The site on this target, a bacterial pyrroline-5-carboxylate reductase dimerization domain-containing protein, poses a problem of mixed chemistry. It combines a strand's polar backbone with greasy and charged side chains, and a binder must make up for the water it displaces from them. Here the binder is a 77-residue minibinder. All structures and binding outcomes below come from computer prediction, with nothing measured in an assay.

Target sequence: SYDDATLLKDADYVFLGTKPHDFETVAKRIRPYIQDNNRFISIMAGLPIDYIKQQLEVNQPVARIMPNTNAQVGHSVTGISFSNNFGPTAKQEVIDLVNAFGSVIEVDESHLHQVTAITGSGPAFLYHVFEQYVKAGTNLGLEKRQVEESIRNLIIGTSKMIERSDLSMEQ

Starting binder sequence: DDDDEPPLLVIKRNPDDDGDDDDDDDSITATQVTYDKDGNMTATTYTASQALDALDDDDASAVAKLFAILVLYALNN

Folding the sequences together gives this model.
């Protein structure tokens, strides 16, 4: 049967996905069973690396990741910050893990909130921009369905052009 | 409600990383753990097919779907 000791034994990565207000309870529970080889990856909002280490009473590596809703289609833009003791091989393994379902932006933890704000709200802002293009098209007298299809193709084409070039989006 | 998000997901890899066992879904396991309000543990170990089913579930939370994606990554690497 599974218990906390069996759960953490030989675990490579432990992802911490509790609600932030539940974390202290979970940390107290698993603390006695944490192993030297465990590495922690948090997707919990608002909990800094140092707080996570304090609650778990660990010196093991901790990373924070903040993916966005586009993960559902394999195209998350995920902010990531690593503790200083995350060795380069393990860091690359975590980056590769997250890259399987999107792309990664590595930042100092002090900037993770700002990155998360852009990537988390980004899809909604883009949908709003696309809605304004649809309105502009229908205000010019074009059929709404034709405008929506045209804008979808515009978005796809533009994204492919950005992938092919090194152009700044300010251009 | 209070039970909508899993607290932990643990990924374990087979120490023999040559992949000679080749196998099916035994070389990597991913176990999702939840604790109820009385402290009882429920653990679910996912295969690749179970993780795919979670992604297709319209009622699953965004966090649960993200964990399913991470499970699929672990099982496919």
């Amino acid at each position: 049967s599974y218990d906390d000791a069996t759960l953490l034994k030989d675990a490579d990565y432990v992802f911490l996905g509790t609600k932030p207000h539940d974390f202290e309870t979970v940390a107290k529970r698993i603390r006695p069973y944490i192993q030297d080889n465990n590495r922690f990856i948090s997707i919990m909002a608002g909990l800094p690396i140092d707080y996570i280490k304090q609650q778990l009473e660990v010196n093991q590596p901790v990373a924070r990741i903040m993916p966005n809703t586009n993960a559902q289609v394999g195209h998350s833009v995920t902010g990531i910050s690593f503790s200083n003791n995350f060795g380069p091989t393990a860091k690359q393994e975590v980056i590769d893990l997250v890259n399987a379902f999107g792309s990664v932006i590595e930042v100092d933890e002090s900037h993770l909130h700002q990155v998360t704000a852009i990537t988390g709200s980004g899809p909604a802002f883009l949908y709003h921009v696309f809605e304004q293009y649809v309105k502009a098209g229908t205000n010019l007298g074009l059929e709404k369905r034709q405008v929506e299809e045209s804008i979808r193709n515009l978005i796809i084409g533009t994204s492919k052009m950005i992938e092919r070039s090194d152009l700044s989006m300010e251009q | 409600d209070d039970d909508d998000e899993p607290p932990l997901l643990v990924i374990k890899r087979n120490p023999d990383d040559d992949g000679d066992d080749d196998d099916d879904d035994d070389s990597i396991t991913a176990t999702q753990v939840t604790y109820d309000k009385d402290g009882n543990m429920t653990a679910t170990t996912y295969t690749a097919s179970q993780a795919l089913d979670a992604l297709d579930d319209d009622d699953a939370s965004a966090v649960a779907k993200l964990f399913a994606i991470l499970v699929l990554y672990a099982l496919n690497n």

Each step makes one replacement in the binder and is judged against the best design so far.

## Step 1: Position 70

Does phenylalanine in place of Leu70 make a better binder? Yes, the prediction is that it does, and Phe70 is kept. On the binder's second helix, leucine packs against the target's Phe15 and Leu97, whereas phenylalanine touches only Phe15. Elsewhere, binder Asp2 gains a salt bridge to target Lys19. Aromatic pairing may help, but the contacts do not clearly explain the gain.

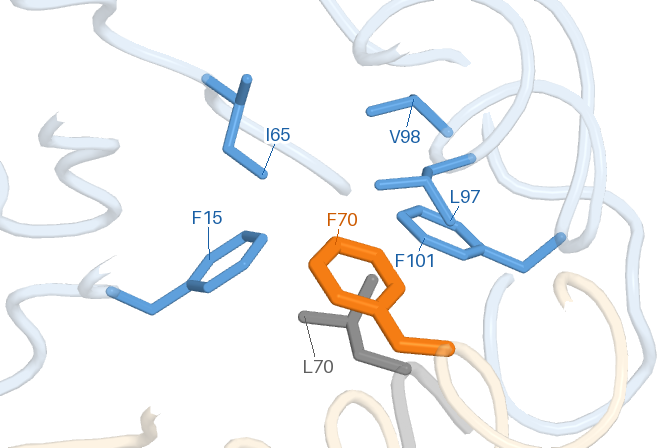
Phenylalanine (orange, new) in place of Leu70 (gray, old), with target residues in blue, including Phe15 and Leu97. These views use one predicted model apiece and draw its polar contacts as dashes; the text follows the consensus of the predictions, so the two can differ.

## Step 2: Position 11

Does the variant with glutamate in place of Ile11 retain less affinity? Yes, it is predicted to retain less. This first-strand position keeps its backbone hydrogen bonds to the target's Asp12 and Tyr13, but its side chain leaves Phe15 for Tyr13. A charge is probably poor cover for that nonpolar ring.

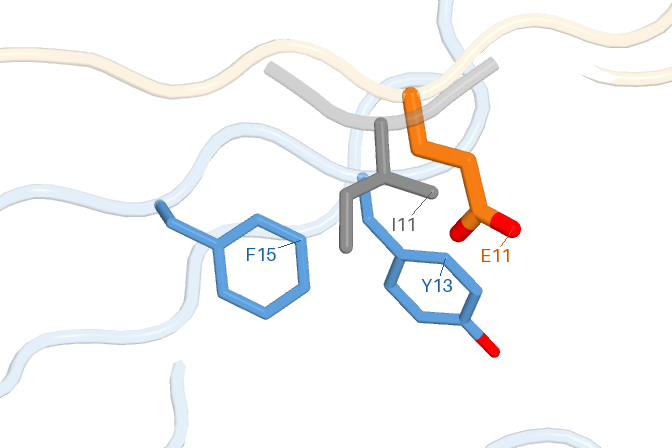
Glutamate in place of Ile11, with target Tyr13 and Phe15.

## Step 3: Position 39

Is it true that, with glutamine in place of Gly39, the binder binds less well? No, modelled binding is about the same, and glycine stays. Glutamine preserves the third strand's backbone hydrogen bond to target Arg29 and adds a side-chain bond, while binder Asp2 loses target Lys19. An extra hydrogen bond may earn little where water competes for it.

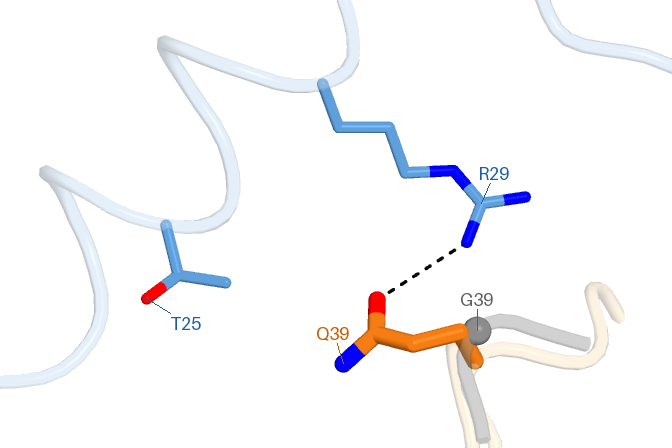
Glutamine in place of Gly39, with target Thr25 and Arg29.

## Step 4: Position 41

Does glutamine in place of Met41 cost anything? Yes, predicted binding falls. Methionine, on the third strand, lies across the target's Tyr2, Asp3 and Asp4. Glutamine offers only a hydrogen bond to Asp4, apparently a poor trade for that broad contact.

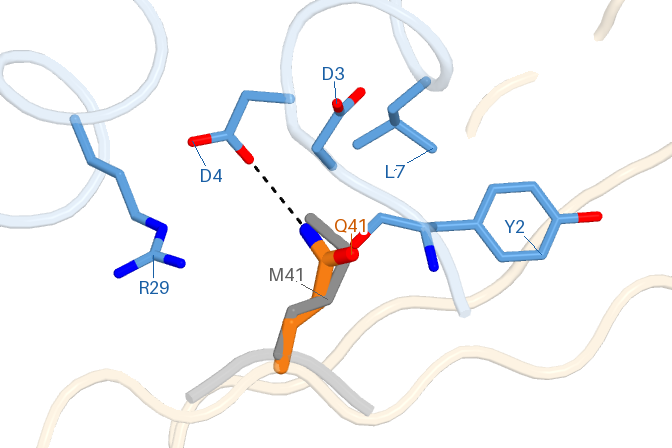
Glutamine in place of Met41, with target Tyr2, Asp3 and Asp4.

## Step 5: Position 35

Is the variant with leucine in place of Tyr35 a poorer binder? Yes, it is predicted to be. From the second strand, tyrosine hydrogen-bonds to the target's Asp4 and rests on Val26 and Arg29. Leucine only grazes Thr25 and Val26, and several first-strand contacts also go. It seems to lack both the reach and the hydroxyl.

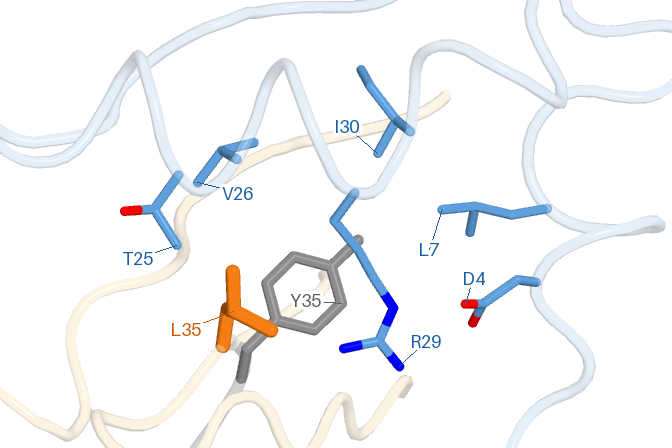
Leucine in place of Tyr35, with target Asp4, Val26 and Arg29.

## Step 6: Position 7

Is there any benefit from alanine in place of Pro7? Yes, a predicted benefit, so Ala7 is carried forward. Both residues make backbone hydrogen bonds to the target's Gly17 and Thr18. Proline's packing on Thr18 disappears, as does the salt bridge from binder Asp2 to target Lys19. These losses cannot explain the gain, though removing the rigid ring may let the first strand settle.

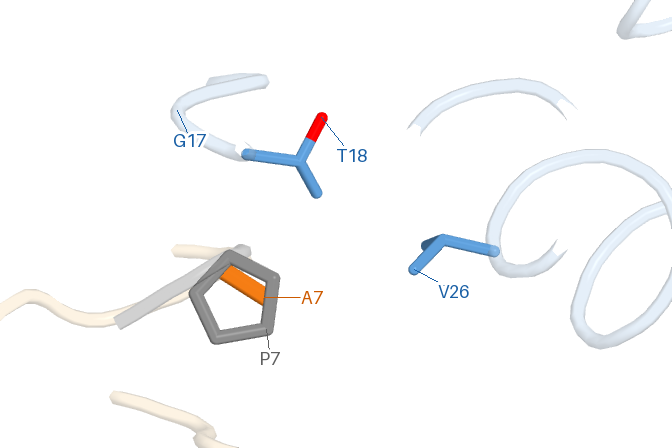
Alanine in place of Pro7, with target Gly17 and Thr18.

## Step 7: Position 69

Does lysine in place of Ile69 improve the binder? No, predicted binding is little different, and isoleucine stays. On the second helix, isoleucine touches the target's Ala100 and Phe101. Lysine keeps Phe101 and hydrogen-bonds to the Ala71 backbone, so its long carbon chain may stand in for isoleucine while its tip finds a partner.

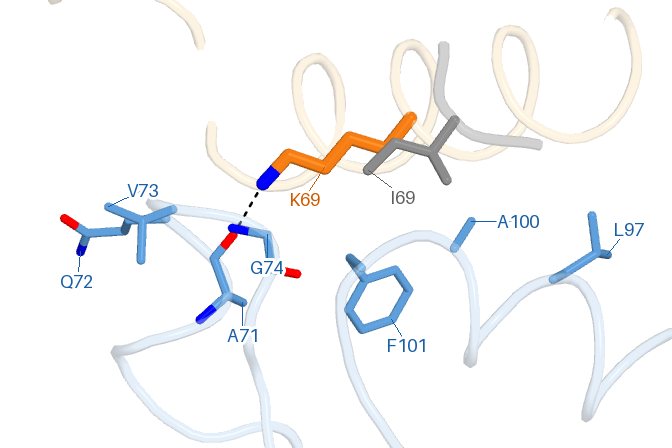
Lysine in place of Ile69, with target Ala71, Ala100 and Phe101.

## Step 8: Position 15

Does glutamate in place of Pro15 leave less affinity? No, computed affinity is about the same, and proline remains. This loop residue only brushes target Asp10, and glutamate finds no lasting contact. Binder Arg13 loses its salt bridge to target Asp12, apparently at little cost.

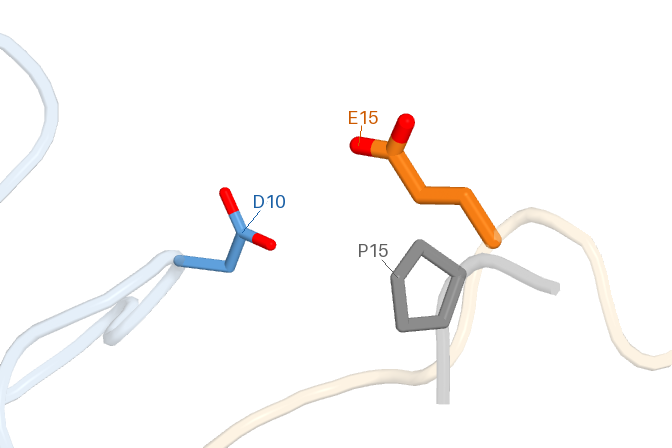
Glutamate in place of Pro15, with target Asp10.

## Step 9: Position 11

Is it true that leucine in place of Ile11 weakens binding? No, predicted binding improves, and Leu11 is adopted. Both isomers pair with the backbone of the target's Asp12 and Tyr13 and pack on Phe15. However, the binder's Val63 and Leu66 now reach target Ile43, and Leu66 also meets Pro67. Leucine's different branching may help the second helix seat itself.

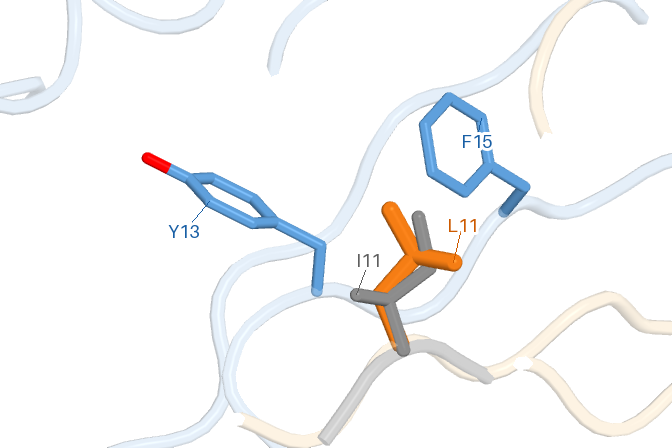
Leucine in place of Ile11, with target Tyr13 and Phe15.

## Step 10: Position 73

Does glutamine in place of Tyr73 carry a cost? Yes, binding is predicted to weaken. Tyrosine, on the second helix, covers the target's Ala100 and Phe101, while glutamine holds no steady contact. Binder Phe67 finds new partners, but Val63 and Leu66 lose their hold on the target. The ring probably anchors this helix.

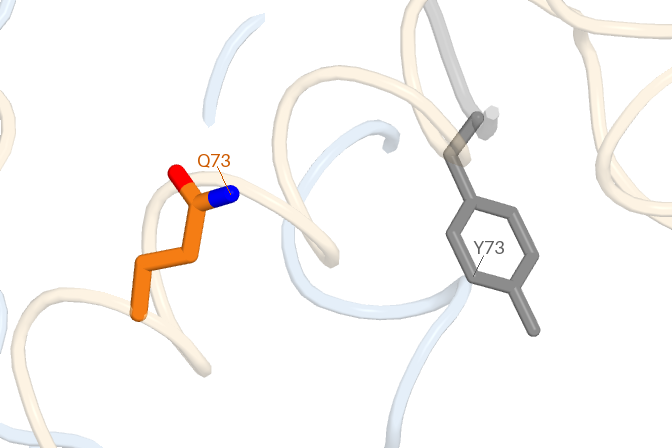
Glutamine in place of Tyr73, with the old binder laid onto the new pose and no target residue close enough to draw.

## Step 11: Position 67

Does tryptophan in place of Phe67 give a poorer binder? Yes, a poorer one in the prediction. Tryptophan keeps phenylalanine's contacts with the target's Phe15, Gly17 and Ile43 and adds Leu16. Yet its helix neighbors, binder Val63 and Leu66, lose target Ile43, suggesting that the larger ring props the helix away.

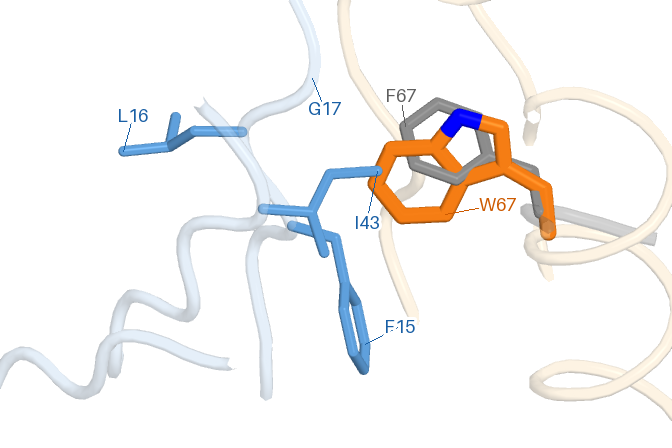
Tryptophan in place of Phe67, with target Phe15, Leu16, Gly17 and Ile43.

## Step 12: Position 35

Is anything gained from glutamine in place of Tyr35? No, it is a large predicted liability. Tyrosine's hold on the target's Asp4, Val26 and Arg29 gives way to faint contact with Asp22 and Val26. The binder shifts, its Gly39 losing target Arg29 and its Met41 losing Asp3 and Asp4. Together with step 5, this suggests that neither a polar nor a greasy side chain alone matches tyrosine.

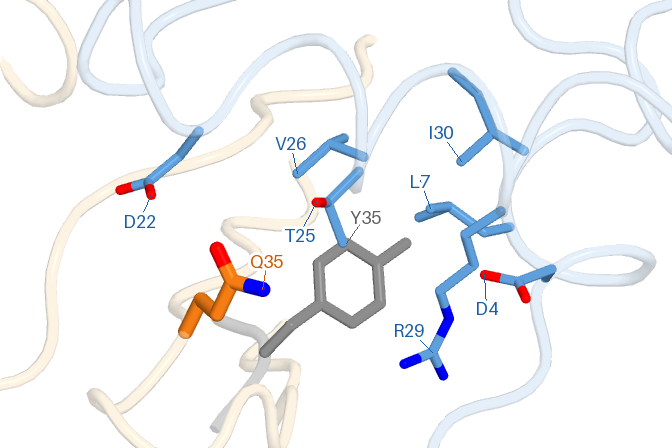
Glutamine in place of Tyr35, with target Asp4, Asp22, Val26 and Arg29.

## Step 13: Position 11

Does tryptophan in place of Leu11 make a better binder? Yes, it is predicted to, and Trp11 is kept. The backbone bonds persist, and where leucine packs only on the target's Phe15, tryptophan spans Tyr13, Phe15 and Leu97. There seems to be room here for a broad ring to bury more nonpolar surface.

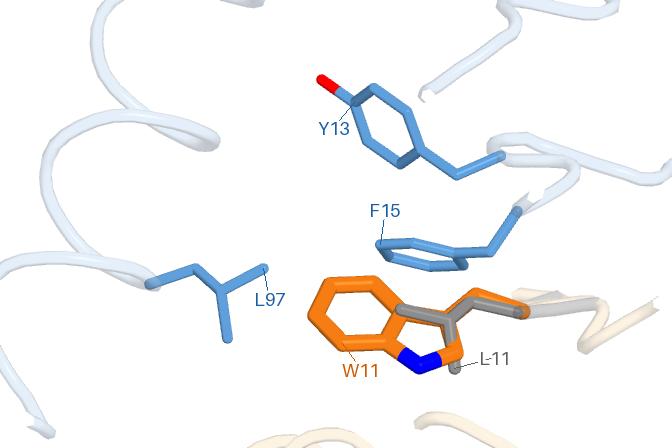
Tryptophan in place of Leu11, with target Tyr13, Phe15 and Leu97.

## Step 14: Position 70

Does the variant with leucine in place of Phe70 retain less affinity? Yes, less is predicted. By now phenylalanine nestles among the target's Phe15, Ile43, Ile65, Leu97 and Phe101. Leucine misses Ile43 and Ile65, and binder Tyr73 moves from target Asp96 and Leu97 toward Phe101. In line with step 1, the ring appears to fit better.

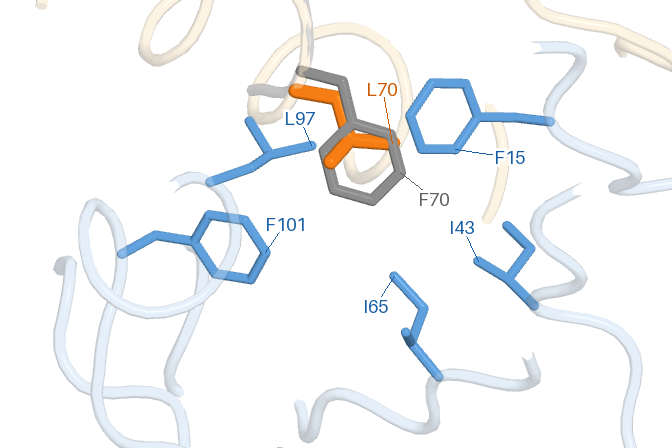
Leucine in place of Phe70, with target Phe15, Ile43, Ile65, Leu97 and Phe101.

## Step 15: Position 8

Is it true that, with lysine in place of Leu8, the binder binds less well? Yes, predicted binding is far weaker. Leucine, on the first strand, packs against the target's Leu16 and Val26. The lysine variant has no reliably placed pose, so its contacts are unknown, but burying a charge there is a plausible cause.

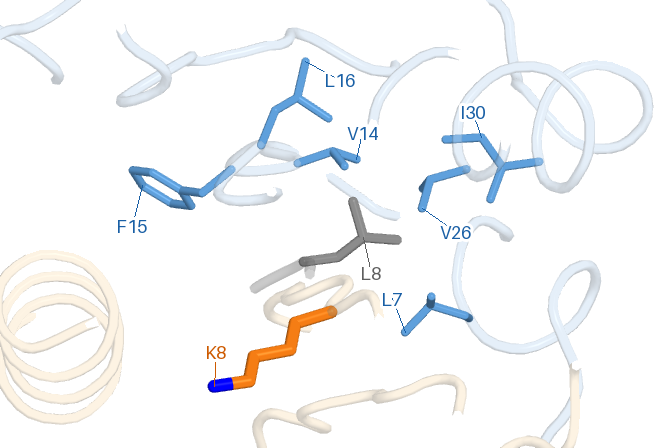
Lysine in place of Leu8, with the variant laid onto the earlier design's pose, near target Leu16 and Val26.

## Step 16: Position 10

Does phenylalanine in place of Val10 cost anything? Yes, a great deal of predicted binding. Phenylalanine keeps valine's contacts with the target's Leu7, Ala11 and Val14 and adds Leu8. Farther along the strand, however, binder Lys12 loses its hydrogen bonds to the backbone of target Thr6, Leu7 and Lys9. The ring is probably too bulky for this space.

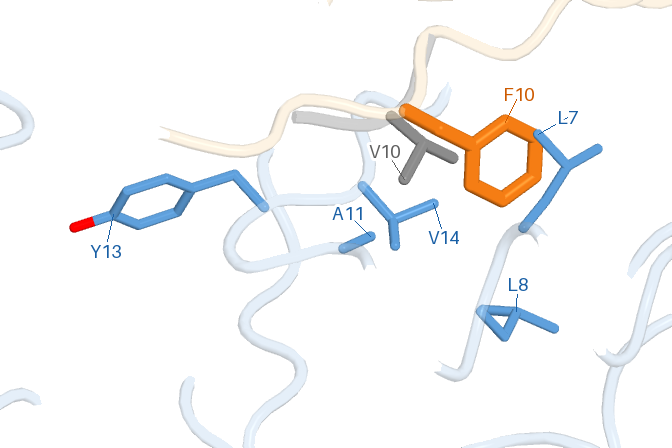
Phenylalanine in place of Val10, with target Leu7, Leu8, Ala11 and Val14.

## Step 17: Position 73

With Trp11 now present, does glutamine in place of Tyr73 give a poorer binder? Yes, a far poorer one is predicted. Tyrosine here lies on the target's Asp96, Leu97 and Ala100, and glutamine again finds no lasting partner. The pose shifts, and the binder's Val63 and Leu66 lose target Ile43, supporting the idea of tyrosine as an anchor.

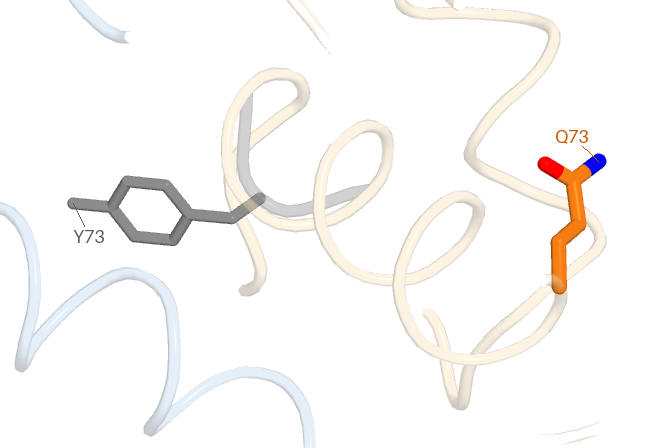
Glutamine in place of Tyr73, with the old binder laid onto the new pose and no target residue near enough to draw.

## What this target wants

The best design overall carries Ala7, Trp11 and Phe70. It is predicted to bind far better than the starting design, with a confidently modelled interface.

Final binder sequence: DDDDEPALLVWKRNPDDDGDDDDDDDSITATQVTYDKDGNMTATTYTASQALDALDDDDASAVAKLFAIFVLYALNN

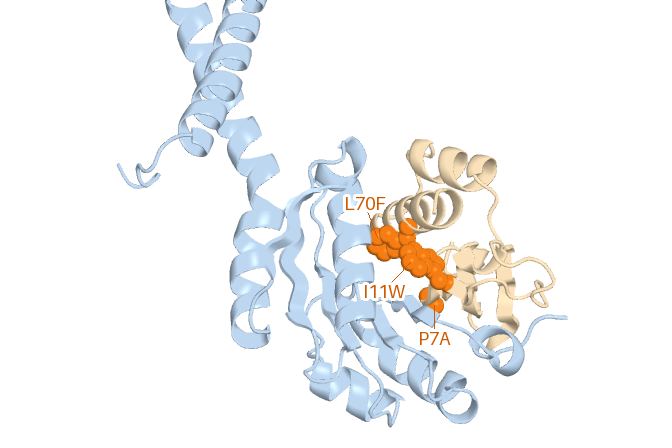
The final complex, with the target pale blue, the binder pale orange and side chains that differ from the start as orange spheres.

The predictions favor a binder strand that pairs with the target's backbone through positions 7, 9 and 11. Along it, they prefer alanine to proline at 7, nonpolar leucine at 8, compact valine at 10 and broad tryptophan at 11, with Lys12 bonding to target backbone.

On the binder's helix, they favor Phe67, Phe70 and Tyr73 over the nonpolar patch around the target's Phe15, Ile43 and Leu97. On its other strands, they favor Tyr35 to bridge target Asp4 and Arg29, and Met41 to cover target Tyr2 through Asp4. Binder positions 15, 39 and 69 tolerate the replacements tried.

The predictions argue against charge at binder positions 8 and 11, extra bulk at 10 and 67, and trading the broad contacts at 35, 41 or 73 for glutamine.